Mutations in a minibinder against a Lactobacillaceae NADPH-dependent FMN reductase

Target, NADPH-dependent FMN reductase: MKKIGLIVGSTRSSRAGLKIAHWVMDNFHSDILEVELIDLKELNLPQMNEKYIPAFNMYELDETKKWSAHIKSLDGVIFLFPQYNWGYPAPLKNAIDYLYSEWKNKPAATIVYGMHNAYQAELAFSLVMKGLEMDILNSRLAMGYDIKSPLDPAETFSDKVVYIENIVKEFEQKLK

Starting binder: SSEEEKQEELEALKRMLKLALEEKEDYIKAIEQTKEKIKNGEDVRGNKAKLEQLEQRLKTVKKFIVWVKKQIKEVKAR

Predicted structure:
Amino acid sequence: MKKIGLIVGSTRSSRAGLKIAHWVMDNFHSDILEVELIDLKELNLPQMNEKYIPAFNMYELDETKKWSAHIKSLDGVIFLFPQYNWGYPAPLKNAIDYLYSEWKNKPAATIVYGMHNAYQAELAFSLVMKGLEMDILNSRLAMGYDIKSPLDPAETFSDKVVYIENIVKEFEQKLK
Amino acid sequence: SSEEEKQEELEALKRMLKLALEEKEDYIKAIEQTKEKIKNGEDVRGNKAKLEQLEQRLKTVKKFIVWVKKQIKEVKAR
Repeated sequence: MKKIGLIVGSTRSSRAGLKIAHWVMDNFHSDILEVELIDLKELNLPQMNEKYIPAFNMYELDETKKWSAHIKSLDGVIFLFPQYNWGYPAPLKNAIDYLYSEWKNKPAATIVYGMHNAYQAELAFSLVMKGLEMDILNSRLAMGYDIKSPLDPAETFSDKVVYIENIVKEFEQKLK
Repeated sequence: SSEEEKQEELEALKRMLKLALEEKEDYIKAIEQTKEKIKNGEDVRGNKAKLEQLEQRLKTVKKFIVWVKKQIKEVKAR
């Protein structure tokens, strides 16, 4: 089985991200791919504090070595995050900034959500992925929802399931 | 020197512009391919969804490119 990490980038106490992540997993159907939930809130990476820049590949801290090994074990990643201030959440960028070579050629998709369809955050993060030379999928999702309404992703995003299916198909094609 | 700082700023902006232009071209190619698949009846539901997302990405990156080009012009005018 090929392993896809679904990285949940929001860590606020009342975040929608975990409910959305479970909805993504419930719609992730593949005979060759398995998805692992990676919740950055639970992982609780300290602010990056390595002695050397990640490009030198000279990690000293146990949390960095563990995170590096975890990312290396994945065949692909899906970054799931809200649009915060036209960008991505700080905990997600911290997790990205921990590493360098581990991201190169990593198959990667994004699922971004928020008011106004999250297009600015999708763009901002795409430049991060492009700068790190990730293998970026064309099958990605940016979507809106009304934050003042109760969130039931199966109802709210019922018309978005096809976008999850597209992400699965493209990962299968890249990893077969 | 202030001229060295200006040139470093220009180089950073030009590098950002280059990446954004590459994204734009990638989206244009993907849109053309996706439209052809729809025209030929290939996975029409999936490809219509893909096309919608690609067109929004193209629109967004075009706005960003305009902004970056404006920044480059302003730095050169200093």

All structures and outcomes below were computed, and none was tested by experiment.

1. Once G46H and R57K were made in the starting binder, the first template, the predicted interaction with the target was undermined. In the template's second helix, the G46 backbone hydrogen-bonded to target N166, while R57 formed a salt bridge with target E122, lay against R140 and hydrogen-bonded to the N138 backbone. The mutant could not be placed reliably, and the loss could not be assigned to either mutation.

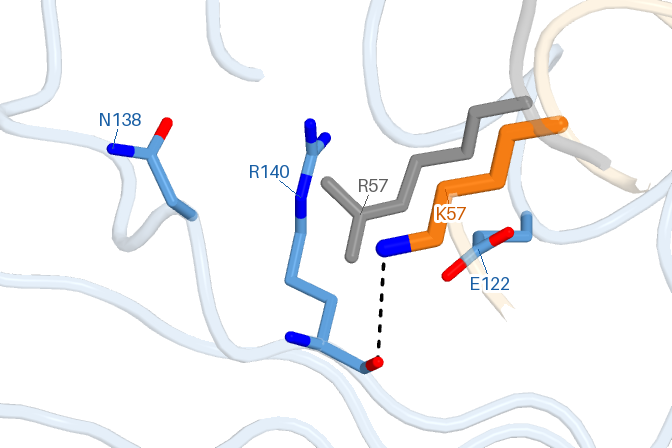
R57K near target E122, N138 and R140, with the old side chain in gray, the new one in orange and target residues in blue. Here and below, any dashes link polar atoms that lie close in one sampled model; the description keeps to bonds found in a majority of the models.

2. The K50R mutant was built from the same template and was predicted to be the weaker binder. K50, in the second helix, had rested against target loop residue N138. Arginine kept the charge, but its broader tip may have fitted poorly; without a dependable model of the complex, this remained conjecture.

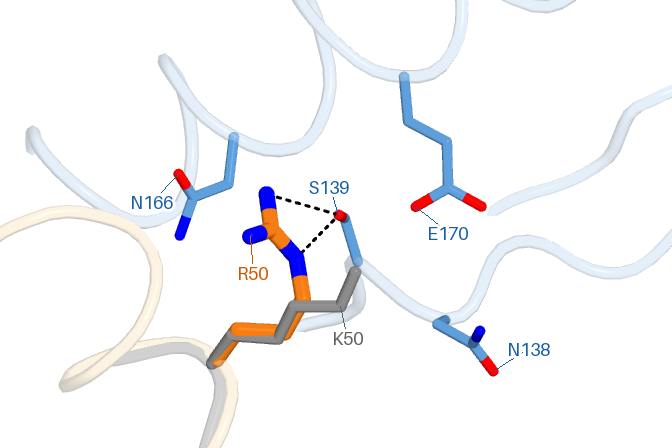
K50R with target N138, S139, N166 and E170.

3. E23M, compared with the template, produced tighter predicted binding. In the first helix, E23 had hydrogen-bonded to target S126 and touched K130. Methionine gave up the hydrogen bond but lay against both L127 and K130, suggesting that this patch of target helix favored a flexible nonpolar side chain. Although binder V61 lost contact with target L123, the mutant became the template.

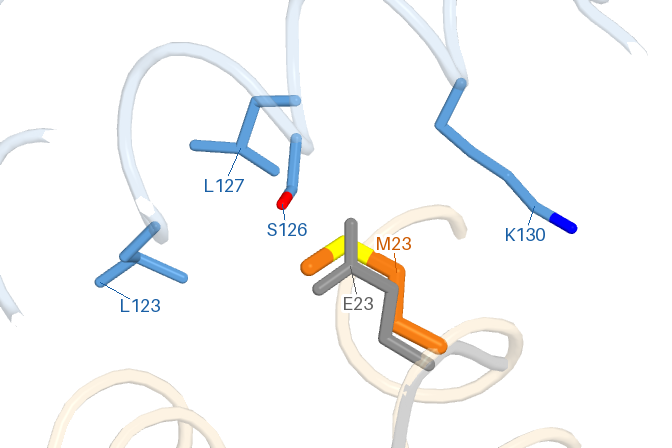
E23M with target L123, S126, L127 and K130.

4. With K39E, the modelled interaction was about the same as the template's. Neither side chain at this first-helix position made lasting contact with the target, which probably explained the tolerance of a charge reversal. Binder M23 additionally touched target S126, but the mutation was not kept.

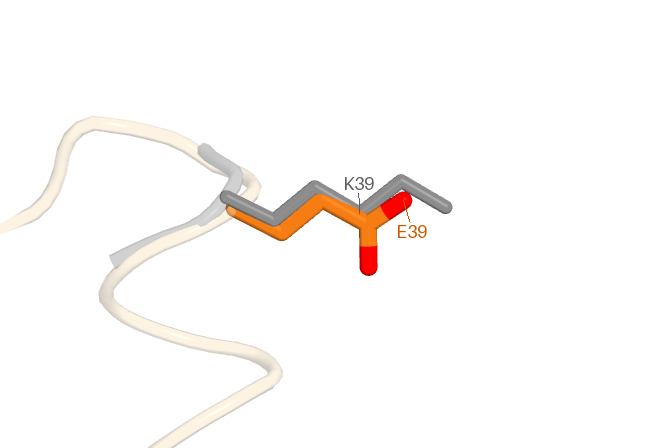
K39E, with no target residue near enough to be drawn.

5. The K50L/V66P mutant was predicted to bind more strongly than the template. K50 had contacted target N138 and, in this template, formed a salt bridge with E170; leucine retained only the N138 contact, so the salt bridge appeared dispensable. Position 66 made no steady target contact before or after, and proline usually disturbs a helix. The contacts did not explain the gain, nor were the mutations tested separately. Both were carried forward.

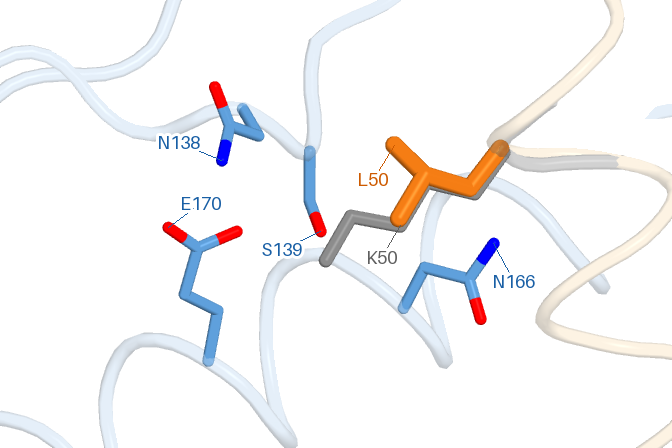
K50L with target N138, S139, N166 and E170.

6. R57L gave much looser predicted binding than the template, and no reliable placement on the target. Leucine could supply neither the salt bridge to target E122 nor the side-chain hydrogen bond to the N138 backbone. These interactions apparently outweighed any repulsion between binder R57 and the nearby target R140.

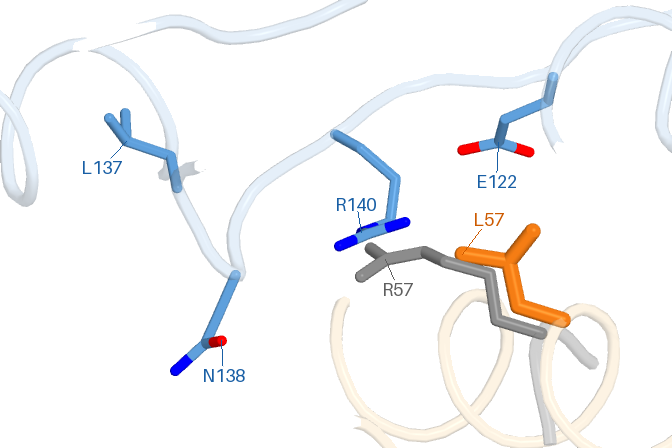
R57L with target E122, L137, N138 and R140.

7. Once Q56H and R57K were introduced, the predicted interaction was severely undermined. H56 stayed against target Y119, as Q56 had, and added a hydrogen bond to it. K57 kept the E122 salt bridge but hydrogen-bonded to the backbone of target R140 instead of N138, and binder Y27 gained a hydrogen bond to R140. Since every mutant lacking R57 had fared worse, arginine's reach and branched tip may have mattered beyond its charge, although Q56H could also have contributed.

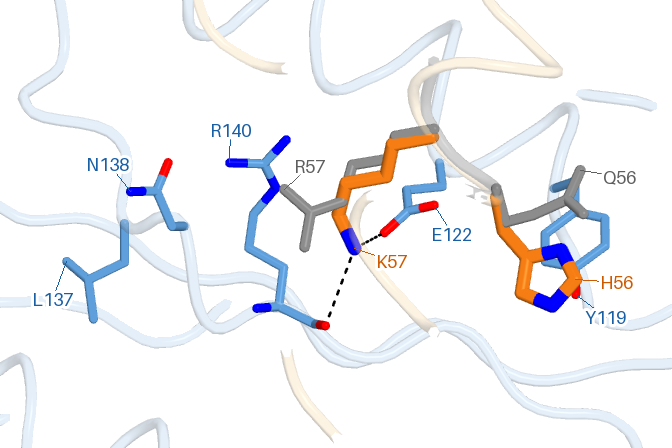
Q56H and R57K with target Y119, E122, L137, N138 and R140.

8. Built from the same template, R45E/E52L was the weaker binder in the predictions. In the second helix, R45 had lain against target V162 and formed a salt bridge with E165, while E52 had hydrogen-bonded to Y163. E45 only grazed V162, and L52 scarcely reached Y163. Either lost polar interaction could have been responsible, as could placing an acid near E165.

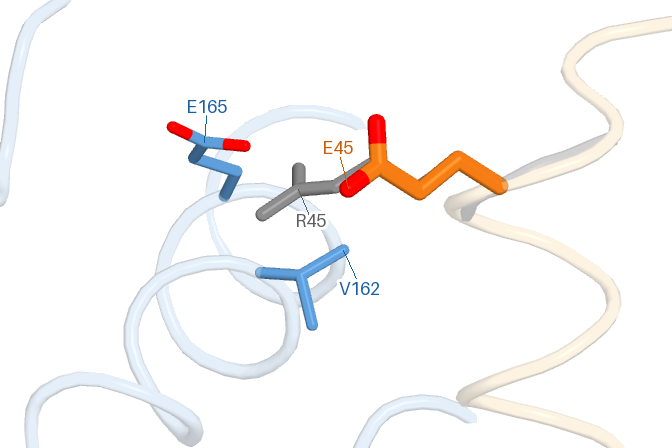
R45E with target V162 and E165.

9. E52R with Q53R produced far looser computed binding. R52 lost the hydrogen bond to target Y163. Q53 had sat against L141 and Y163 and hydrogen-bonded to the backbone of A142, in a target strand. R53 still touched A142 and Y163, but left L141 and bonded instead to E122 and the R140 backbone. The new salt bridge evidently did not compensate, perhaps because binder R57 already engaged E122 in the template.

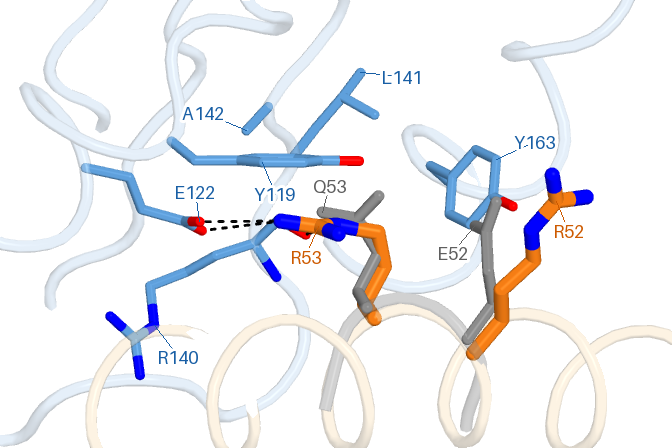
E52R and Q53R with target Y119, E122, R140, L141, A142 and Y163.

10. After E52M and Q53N were made, the modelled interaction was greatly weakened. M52 hardly touched target Y163 and lacked the hydrogen bond of E52. N53 retained contact with Y163 but lost L141 and the A142 backbone hydrogen bond. Asparagine has the same amide as glutamine on a shorter side chain, so it probably fell short of the strand, though the two mutations' effects were not separated.

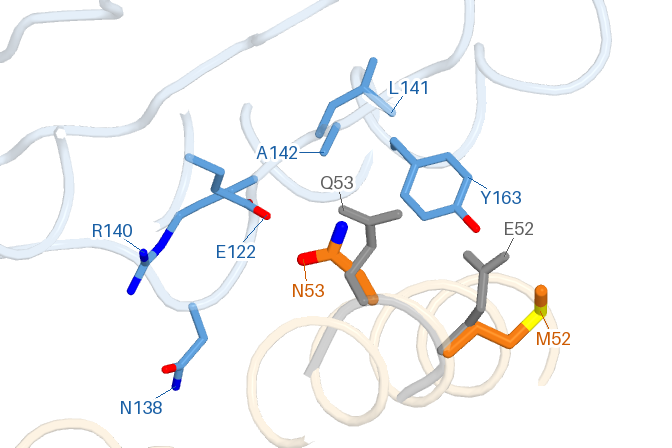
E52M and Q53N with target E122, N138, R140, L141, A142 and Y163.

11. The L54Q mutant was expected to bind more weakly than the template. L54, a helical turn from L50, had also rested on target N138, whereas glutamine made only marginal contact. Binder M23 gained contact with target S126. Although N138 is polar, close nonpolar packing seemed to serve better here than a potential hydrogen-bonding partner.

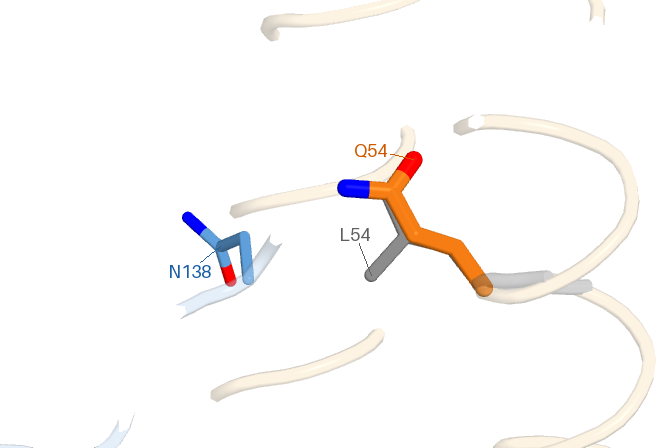
L54Q with target N138.

12. Q53M alone led to looser predicted binding. Methionine preserved the contacts with target L141 and Y163 but lost the hydrogen bond to the A142 backbone. This single mutation gave the clearest indication that the bond mattered, consistent with its absence from the Q53R and Q53N mutants.

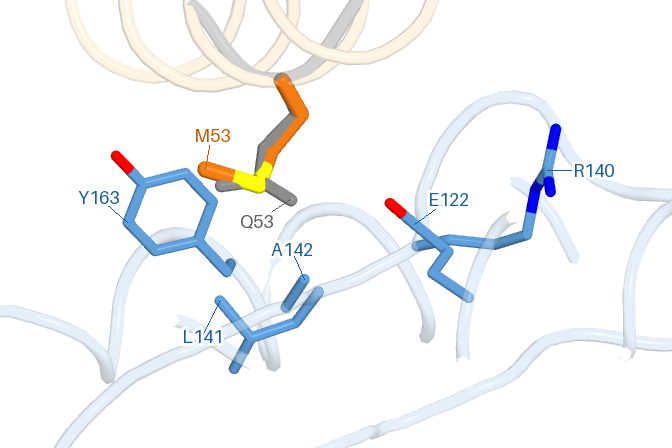
Q53M with target E122, R140, L141, A142 and Y163.

13. Once T60V and F64E were made, the computed interaction was weakened. In the second helix, V60 kept the contact of T60 with target L123 and added Y119. F64 had covered L123 and L127, but E64 reached only L123. Replacing an aromatic ring with a charge beside these leucines was the likelier cause, although neither mutation was examined alone.

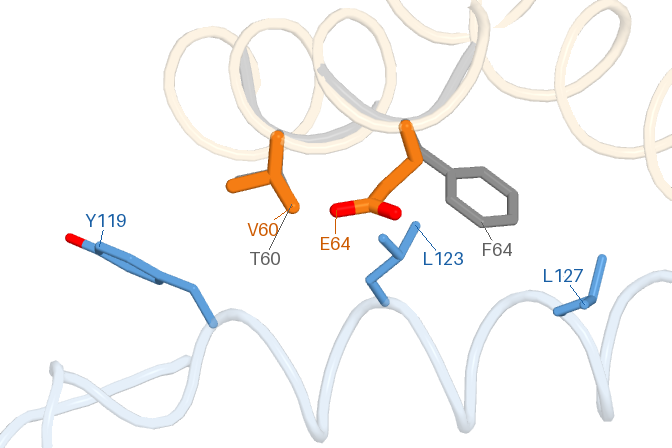
T60V and F64E with target Y119, L123 and L127.

14. The M16E/L21K mutant was predicted to be a stronger binder than the template. Neither first-helix residue had steadily contacted the target; afterwards, E16 just brushed L127 and K21 remained out of contact. Elsewhere, binder L19 gained contact with target G131 and M23 with S126, while E22 lost K130. A small resettling of the helix may have helped, but neither mutation could be credited individually. This mutant became the template.

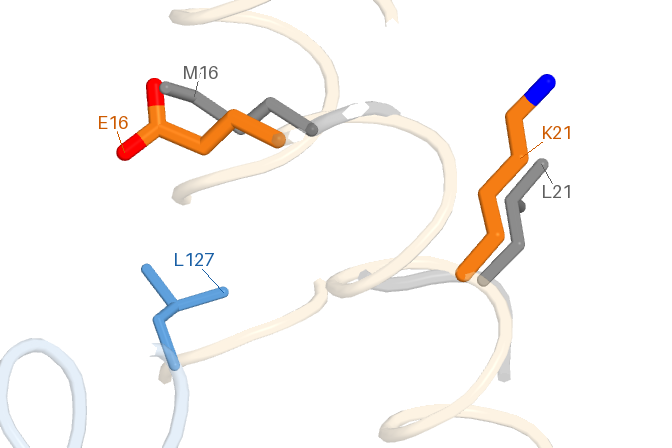
M16E and L21K with target L127.

15. L50H, relative to the new template, produced much looser predicted binding. Histidine still touched target N138, as leucine had, but binder L54 lost N138 and L19 lost G131. The rigid, polar ring may have shifted the binder on the target. Like the K50R result, this suggested that the position poorly accommodated a broad, planar group.

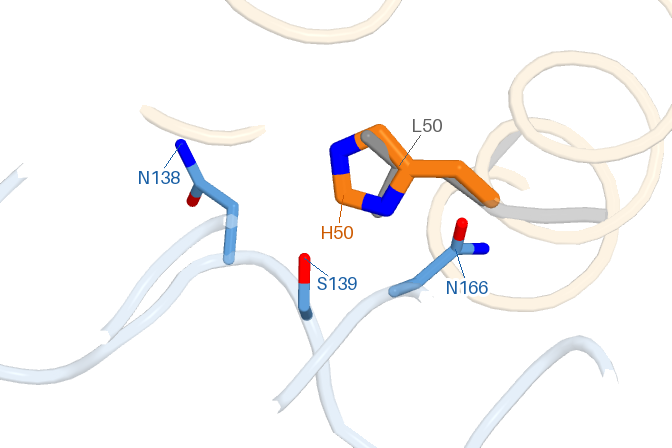
L50H with target N138, S139 and N166.

The best design overall was mutant 14, which carried M16E, L21K, E23M, K50L and V66P. Its interface was modelled with confidence, and it was predicted to bind far better than the starting binder.

Final binder: SSEEEKQEELEALKRELKLAKEMKEDYIKAIEQTKEKIKNGEDVRGNKALLEQLEQRLKTVKKFIPWVKKQIKEVKAR

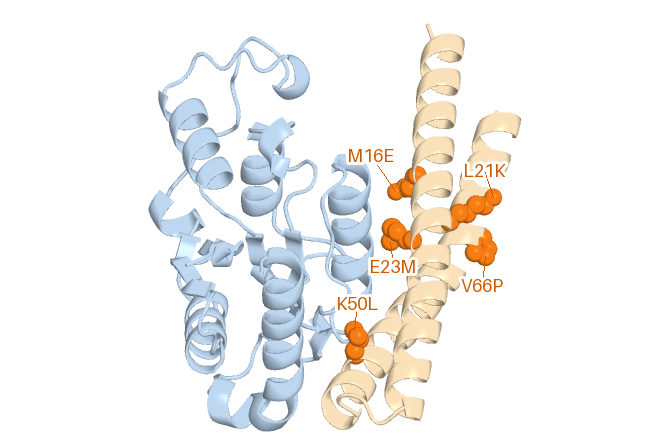
The final complex, with the target in pale blue, the binder in pale orange and side chains that differ from the start as orange spheres.

The predictions favored nonpolar side chains along the target helix spanning L123 to G131: methionine at binder position 23, whose benefit was shown alone, together with L19, V61 and F64. Binder D26 paired with K130 beside this patch. Against target N138, they favored leucines at binder positions 50 and 54.

The best-supported polar anchors were binder R57, engaging target E122 and the N138 backbone, and Q53, reaching the A142 backbone. Evidence for R45 with target E165, E52 with Y163, G46 with N166 and F64 with the leucines came only from double mutants.

The predictions argued against replacing R57 or Q53, even conservatively, and against arginine or histidine at binder position 50, glutamine at 54 and, less certainly, an acid at 45 or 64. New hydrogen bonds or salt bridges did not rescue mutants that had lost the original anchoring bonds.